Reading a binder surface, one mutation at a time

The surface this binder covers is built mostly from the first helix of the target, with the acidic loop that follows it on one side and a short stretch from a later helix on the other. It mixes small side chains, polar ones, a few aromatics and a good deal of negative charge. The target is a CdiI immunity protein domain-containing protein from Pseudomonadota; such proteins protect bacteria from toxins delivered by neighboring cells on contact. Every structure and every effect on binding described here is a computed guess, presumably a reasonable one, from a structure prediction model, and none of it is measured.

The target sequence: MTYQNIEALGQLLGCYFHQDWTDEFDSDEAAFQVIVDSEPKERLLAGVKEIDALLAASLPEDELRSLMAESAGCYFDPGSEGLTYEQWLKRARQKFAQA

The binder is a small helical protein, and its starting sequence is: SAREVARELRRRADRLEAVFEGDEEESRRVLREMEGILDVLKDYVKGDRKLLKQVYSVKWLVAPVAKQKVIIPEDARYLVGEARELVEAVEAAQ

Backbone model:
Amino acid sequence: MTYQNIEALGQLLGCYFHQDWTDEFDSDEAAFQVIVDSEPKERLLAGVKEIDALLAASLPEDELRSLMAESAGCYFDPGSEGLTYEQWLKRARQKFAQA
Amino acid sequence: SAREVARELRRRADRLEAVFEGDEEESRRVLREMEGILDVLKDYVKGDRKLLKQVYSVKWLVAPVAKQKVIIPEDARYLVGEARELVEAVEAAQ
């Protein structure tokens, strides 16, 4: 696996979409709203840059899944919404960039 | 209580700081203890989203350091600082 910087994504995704995230949030949209309301703009923008780098790396879906689930600690499964990790990360990027 | 659990976390942060450069086995034992303490602490702070997020932030730092073949000093030092900040935040909320 090629090294990927996901420090901001760990904080923005892993620490909110943690193992018990459904106890806190009814949906990923609800979680995104709390994330953008709670995190400093600097971290949100760092997350945008990390997503851009991940997408530019053109990683296979199974590598993105492993990176998000295992390294970032993100327990949200985009497949539950019929999305790939690539598609879901684009959604997250849009939310973080709009803040 | 959350204060008592935070005190246990502080003890481990202090011990890690003391041993991370010289005692690999003790460092790994301390890191495992920190993971357990953080699991307990998250339950005590569930009603406070900011504290809960901070607990998960520290948990996110501990896990990869505990898995390093050789503990990277800069990572251990950063972890110690973040753990102490969490302890202070928990104490301030009590």

The binder's third helix does most of the work. Its Arg49 pairs with the target's Glu24 and lies against Phe25 and Val34. Its Lys53 reaches Gln11, Cys15, Tyr16 and Glu39, Tyr56 covers Cys15 and His18, and Trp60 sits over Gly10 and Cys15. From the binder's second helix, Lys42 pairs with the target's Asp20. Each design below is compared with the parent, meaning the best binder so far.

I'm tempted to drop p.Lys42Tyr from the panel. Would that mean missing a better binder? No, drop it; predicted binding declines. In the parent, the binder's Lys42 forms a salt bridge with the target's Asp20. The model does not place the tyrosine variant reliably, so its new contacts cannot be read. A likely reason for the decline is that tyrosine has no positive charge to offer an aspartate. The parent stays as it was.

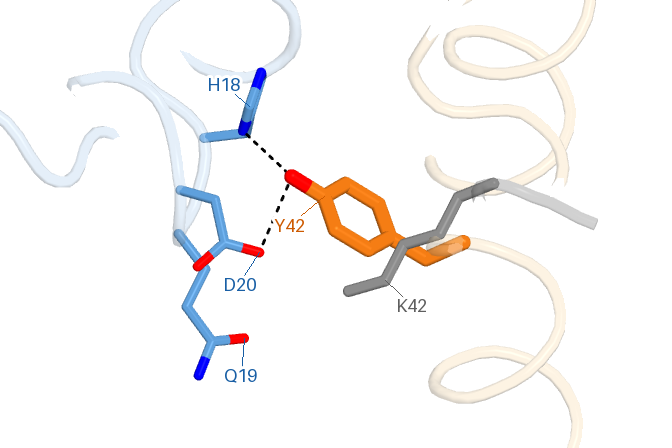
Close-up of p.Lys42Tyr, with the old side chain in gray, the new one in orange, and the target's His18, Gln19 and Asp20 in blue. Only one of the repeated predictions is pictured each time, with dashes for its possible hydrogen bonds; some don't hold up in repeat predictions, and the text doesn't count them.

Were the binder to carry p.Leu52Glu, how would it fare against the target relative to the parent? Likely worse, by the model's estimate. Leu52, on the binder's third helix, rests against the target's Glu24. Where the glutamate would settle is unclear, but it puts a negative charge in a neighborhood that already holds one, and repulsion probably counts against it. The parent is unchanged.

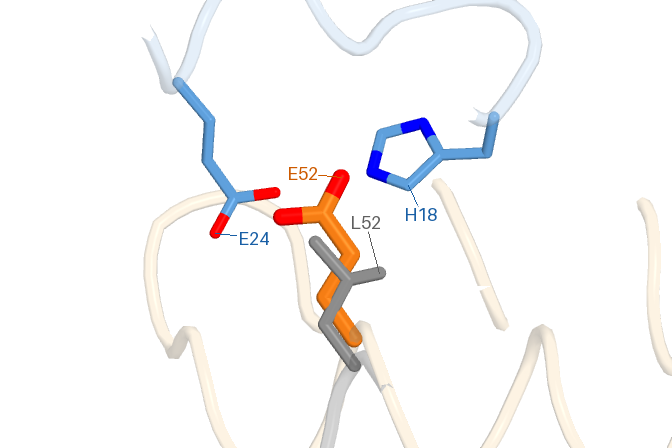
Close-up of p.Leu52Glu beside the target's His18 and Glu24.

If the p.Leu52Pro variant were made, would it lose grip on the target? Yes, its grip is predicted to loosen. The proline still touches the target's Glu24, as the leucine does. Around it, the binder's Arg49 gives up its salt bridge with Glu24 and its contact with Val34, while the binder's Lys46 pairs with the target's Asp23 and Tyr56 hydrogen-bonds to Asp20. Proline fits poorly within a helix, which may be why the new contacts do not make up for the change. The mutation is not carried forward.

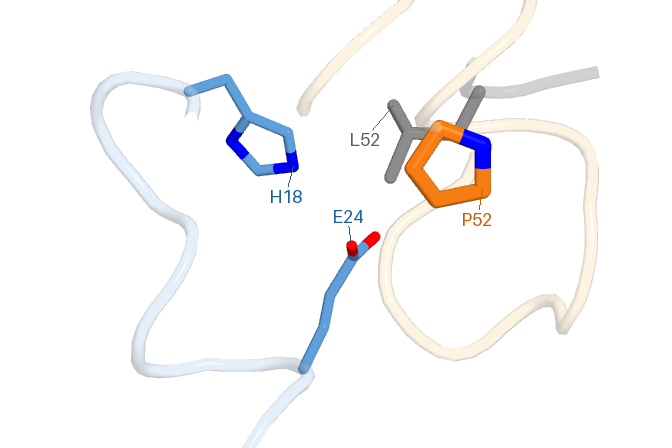
Close-up of p.Leu52Pro beside the target's His18 and Glu24.

I'm tempted to drop p.Leu52Val from the panel. Would that mean missing a better binder? No; it is predicted to bind about the same. The shorter valine makes only slight contact with the target's His18 and Glu24. The binder's Arg49 again loses its salt bridge with Glu24, and Lys46 again gains one with Asp23. Valine is still greasy, like leucine, and that probably helps it hold level. With no gain to keep, the parent remains in place.

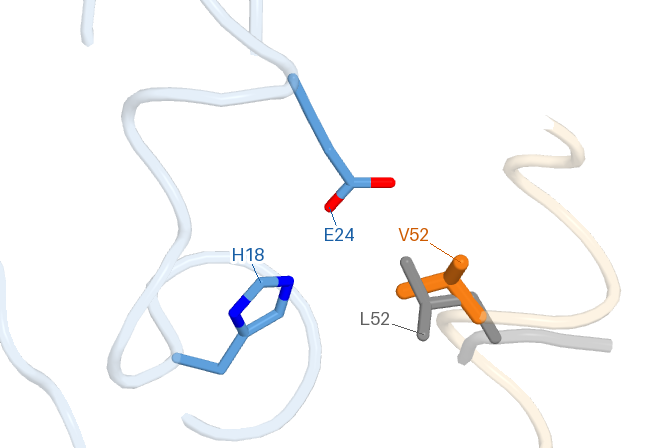
Close-up of p.Leu52Val beside the target's His18 and Glu24.

Were the binder to carry p.Lys53Glu, how would it fare against the target relative to the parent? Likely far worse, according to the model. Lys53 is a busy residue: it hydrogen-bonds to the target's Gln11, lies against Cys15 and Tyr16, and pairs with Glu39, all despite the target's positively charged Arg43 close by. The variant has no dependable placement, but glutamate reverses the charge facing Glu39, which plausibly turns attraction into repulsion. Lysine stays.

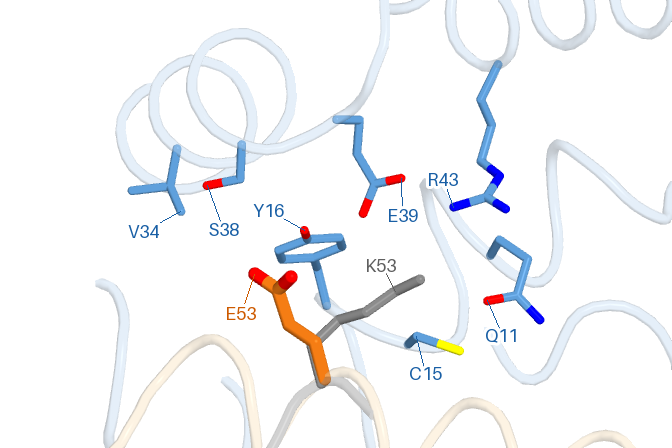
Close-up of p.Lys53Glu, laid onto the earlier design's pose, near the target's Gln11, Cys15, Tyr16, Val34, Ser38, Glu39 and Arg43.

If a variant with both p.Lys53Asp and p.Tyr56Thr were made, would it lose grip on the target? Yes, and the predicted loss is large. The first mutation removes the lysine that serves Gln11, Cys15, Tyr16 and Glu39 on the target; the second removes a tyrosine that covers the target's Cys15 and His18. The model gives no trustworthy position for either replacement. An acidic residue facing Glu39 is probably unwelcome here too, but the two changes come together, so the share due to threonine is unknown. Neither is kept.

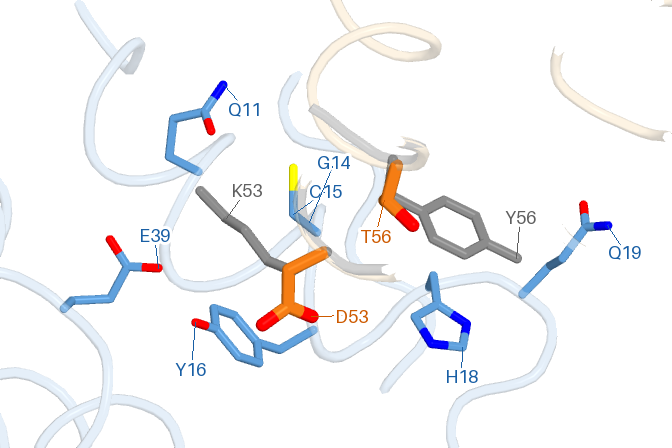
Close-up of p.Lys53Asp with p.Tyr56Thr, laid onto the earlier design's pose, near the target's Gln11, Gly14, Cys15, Tyr16, His18, Gln19 and Glu39.

I'm tempted to drop p.Lys42Leu from the panel. Would that mean missing a better binder? No, drop it; predicted binding falls far below the parent's. This is the position on the binder's second helix where lysine pairs with the target's Asp20. The leucine's own contacts cannot be judged, but it has neither charge nor polarity, so it likely leaves that aspartate without a partner. Lys42 remains in the parent.

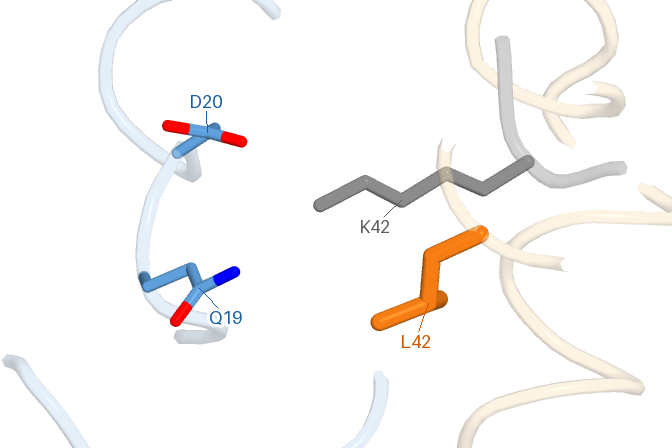
Close-up of p.Lys42Leu beside the target's Gln19 and Asp20.

Were the binder to carry p.Lys53Asn, how would it fare against the target relative to the parent? Likely far worse, the model suggests. Asparagine is polar and brings no negative charge, so this design asks whether merely avoiding repulsion is enough at this position. Its placement is uncertain, yet the prediction says it is not. The likely loss is the lysine's positive charge, which pairs with the target's Glu39. The parent keeps its lysine.

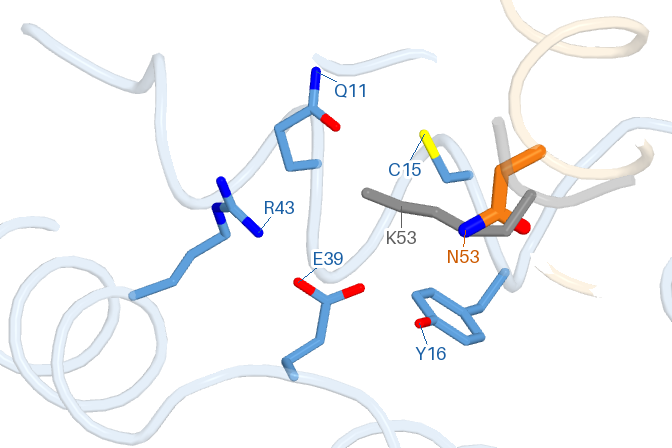
Close-up of p.Lys53Asn near the target's Gln11, Cys15, Tyr16, Glu39 and Arg43.

If the p.Ser57Pro variant were made, would it lose grip on the target? Yes, its grip is expected to loosen greatly. Ser57, one turn along the binder's third helix from Lys53, hydrogen-bonds to the target's Gln11. The model offers no firm position for the proline. Proline tends to disrupt a helix, and this helix carries most of the interface, so damage beyond the single side chain is plausible. The serine stays.

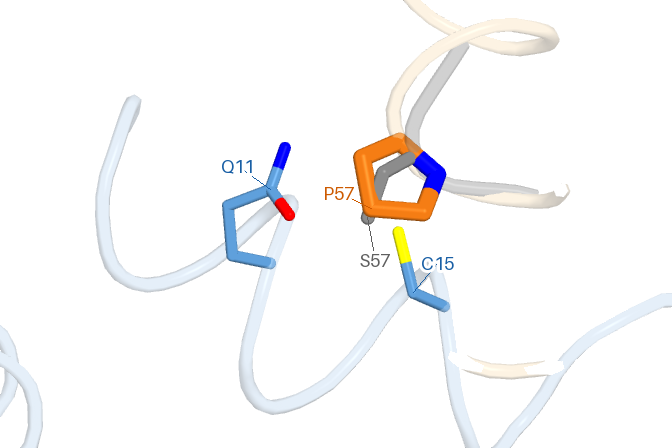
Close-up of p.Ser57Pro, laid onto the earlier design's pose, beside the target's Gln11 and Cys15.

I'm tempted to drop p.Leu52Arg from the panel. Would that mean missing a better binder? No, drop it; binding is predicted to decline. That is surprising from the contacts alone. The leucine's touch on the target's Glu24 goes, but the arginine forms a salt bridge with the target's Asp20, and the binder's Tyr56 gains a hydrogen bond to the same aspartate. These contacts do not explain the result. The parent is still the starting sequence.

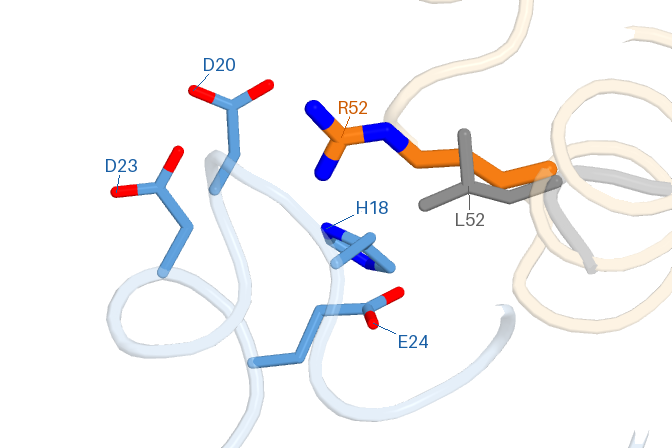
Close-up of p.Leu52Arg near the target's His18, Asp20, Asp23 and Glu24.

Were the binder to carry p.Phe20Ala and p.Pro64Tyr together, how would it fare against the target relative to the parent? Likely better, by prediction. Position 20 is on the binder's first helix and position 64 on its third, and neither holds a steady contact with the target before or after the change. The one gain is nearby: the binder's Lys67 now hydrogen-bonds to the backbone of the target's Glu70. That hardly accounts for the improvement, and nothing here separates the two mutations. Both are carried forward, and the pair defines a new parent.

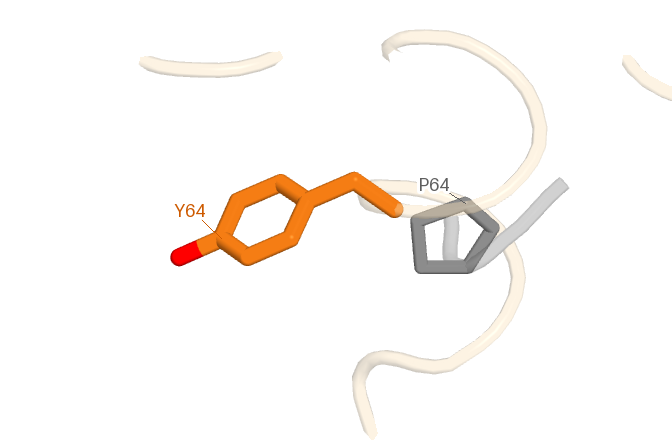
Close-up of p.Pro64Tyr, with no target residue close enough to be drawn.

If the p.Ser57Asn variant were made, would it lose grip on the target? Yes, its grip is predicted to loosen. The asparagine keeps the hydrogen bond to the target's Gln11 that the serine makes. What disappears is a neighbor's contact, the hydrogen bond from the binder's Trp60 to the backbone of the target's Ser71. The bulkier polar side chain may disturb that neighbor, though this is only an inference. Serine is retained.

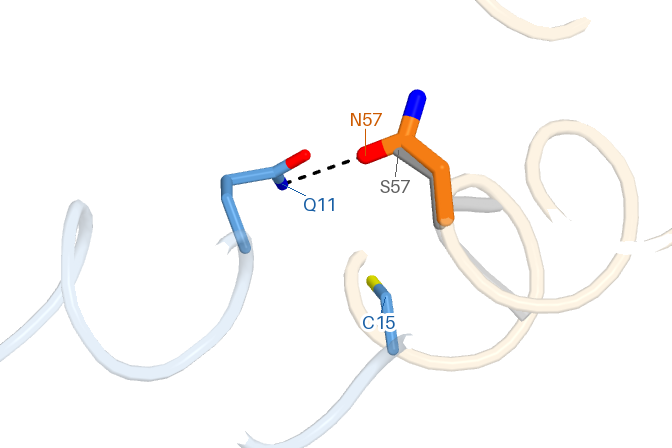
Close-up of p.Ser57Asn beside the target's Gln11 and Cys15.

I'm tempted to drop p.Asp14Glu from the panel. Would that mean missing a better binder? No; the model expects it to bind about the same. Position 14 lies on the binder's first helix, with no steady contact to the target in either form. The swap also keeps the negative charge and adds only a little length, so a neutral result is unsurprising. The parent does not change.

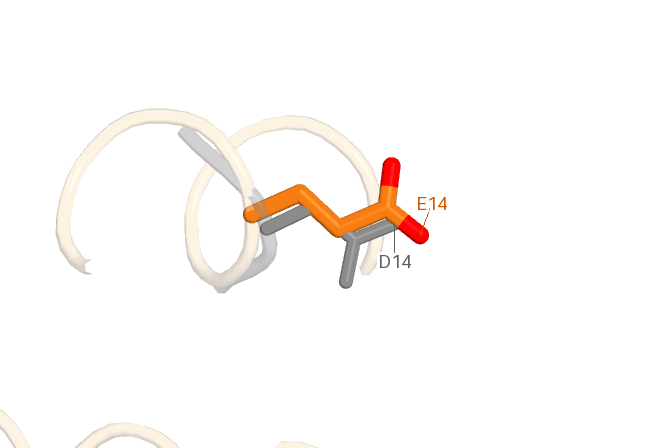
Close-up of p.Asp14Glu, with no target residue close enough to be drawn.

Were the binder to carry p.Leu61Phe, how would it fare against the target relative to the parent? Likely better, on the model's reckoning. Leu61, next to Trp60 on the third helix, has no steady contact with the target. The phenylalanine lies against the target's Glu7. Its larger aromatic side chain probably covers surface that leucine leaves open. This mutation joins p.Phe20Ala and p.Pro64Tyr in the new parent.

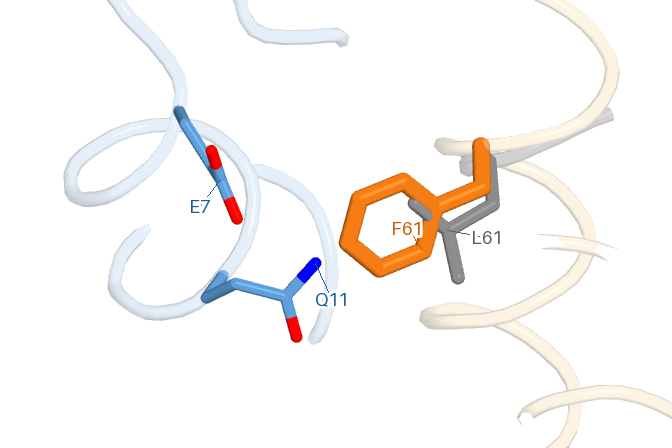
Close-up of p.Leu61Phe beside the target's Glu7 and Gln11.

If the p.Ser57Trp variant were made, would it lose grip on the target? No, its grip is predicted to tighten. The serine's hydrogen bond to the target's Gln11 is replaced by broad contact with Glu7, Gln11 and Cys15. The binder's Lys53 also lies against Gln11, and its Tyr56 hydrogen-bonds to Asp20. There are costs: Trp60 and Phe61 both leave Glu7, and Trp60 drops its hydrogen bond to the backbone of Ser71. The large aromatic surface of the new tryptophan likely outweighs them. It is added to the parent.

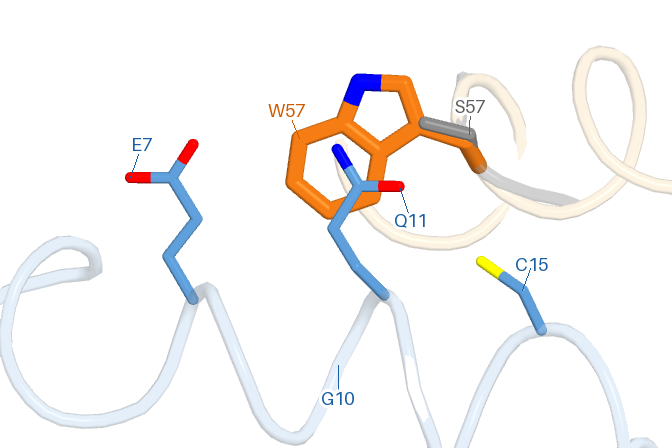
Close-up of p.Ser57Trp near the target's Glu7, Gly10, Gln11 and Cys15.

I'm tempted to drop p.Lys42Tyr from the panel, now that the parent carries four mutations. Would that mean missing a better binder? No, drop it; predicted binding declines on this background as well. Here the model does place the variant, and the tyrosine has no steady contact with the target, whereas the lysine pairs with Asp20. The missing charge is again the likely reason. The parent stands.

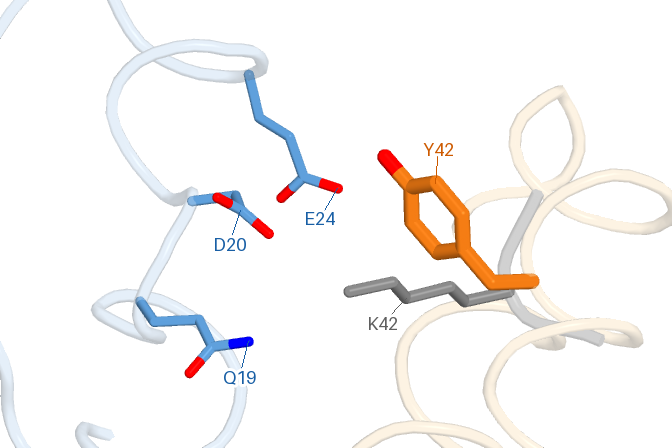
Close-up of p.Lys42Tyr on the later parent, near the target's Gln19, Asp20 and Glu24.

The best design is therefore the parent carrying p.Phe20Ala, p.Pro64Tyr, p.Leu61Phe and p.Ser57Trp, predicted to bind far better than the starting binder. Its sequence: SAREVARELRRRADRLEAVAEGDEEESRRVLREMEGILDVLKDYVKGDRKLLKQVYWVKWFVAYVAKQKVIIPEDARYLVGEARELVEAVEAAQ

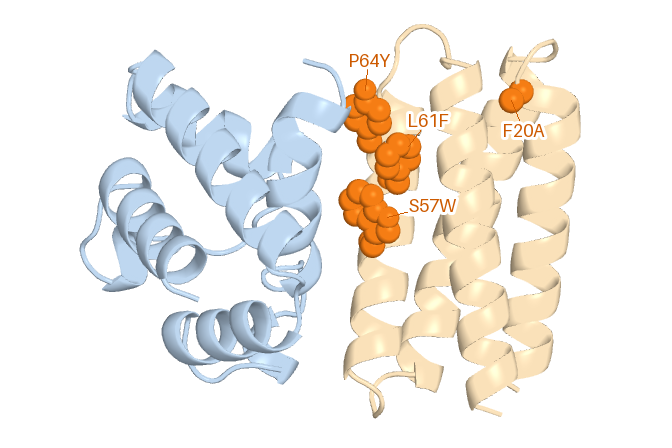
The whole final complex, with the target in pale blue, the binder in pale orange, and the side chains that differ from the start as orange spheres.

What does this target want from a binder? The predictions favor a positive charge at the two lysine positions. Lys42 answers the target's Asp20, and neither tyrosine nor leucine replaces it. Lys53 answers Glu39 while also touching Gln11, Cys15 and Tyr16; glutamate and asparagine each fail there, as does aspartate in a paired change.

Along the side of the third helix that faces the target's first helix, the predictions favor broad aromatic side chains. Trp57 covers Glu7, Gln11 and Cys15, where asparagine does worse than serine despite keeping its hydrogen bond. Phe61 improves on leucine and, in the final design, lies against the target's Tyr3. Tyr64 there touches Thr2 and Tyr3, but its benefit was only ever seen together with p.Phe20Ala, so its own share remains open.

Position 52, beside Glu24, favors a modest greasy residue: leucine and valine come out level, while glutamate, arginine and proline all fall behind, arginine for reasons the contacts do not show. The things to avoid are negative charge at positions 52 and 53, and proline at 52 or 57 in the helix that carries the interface.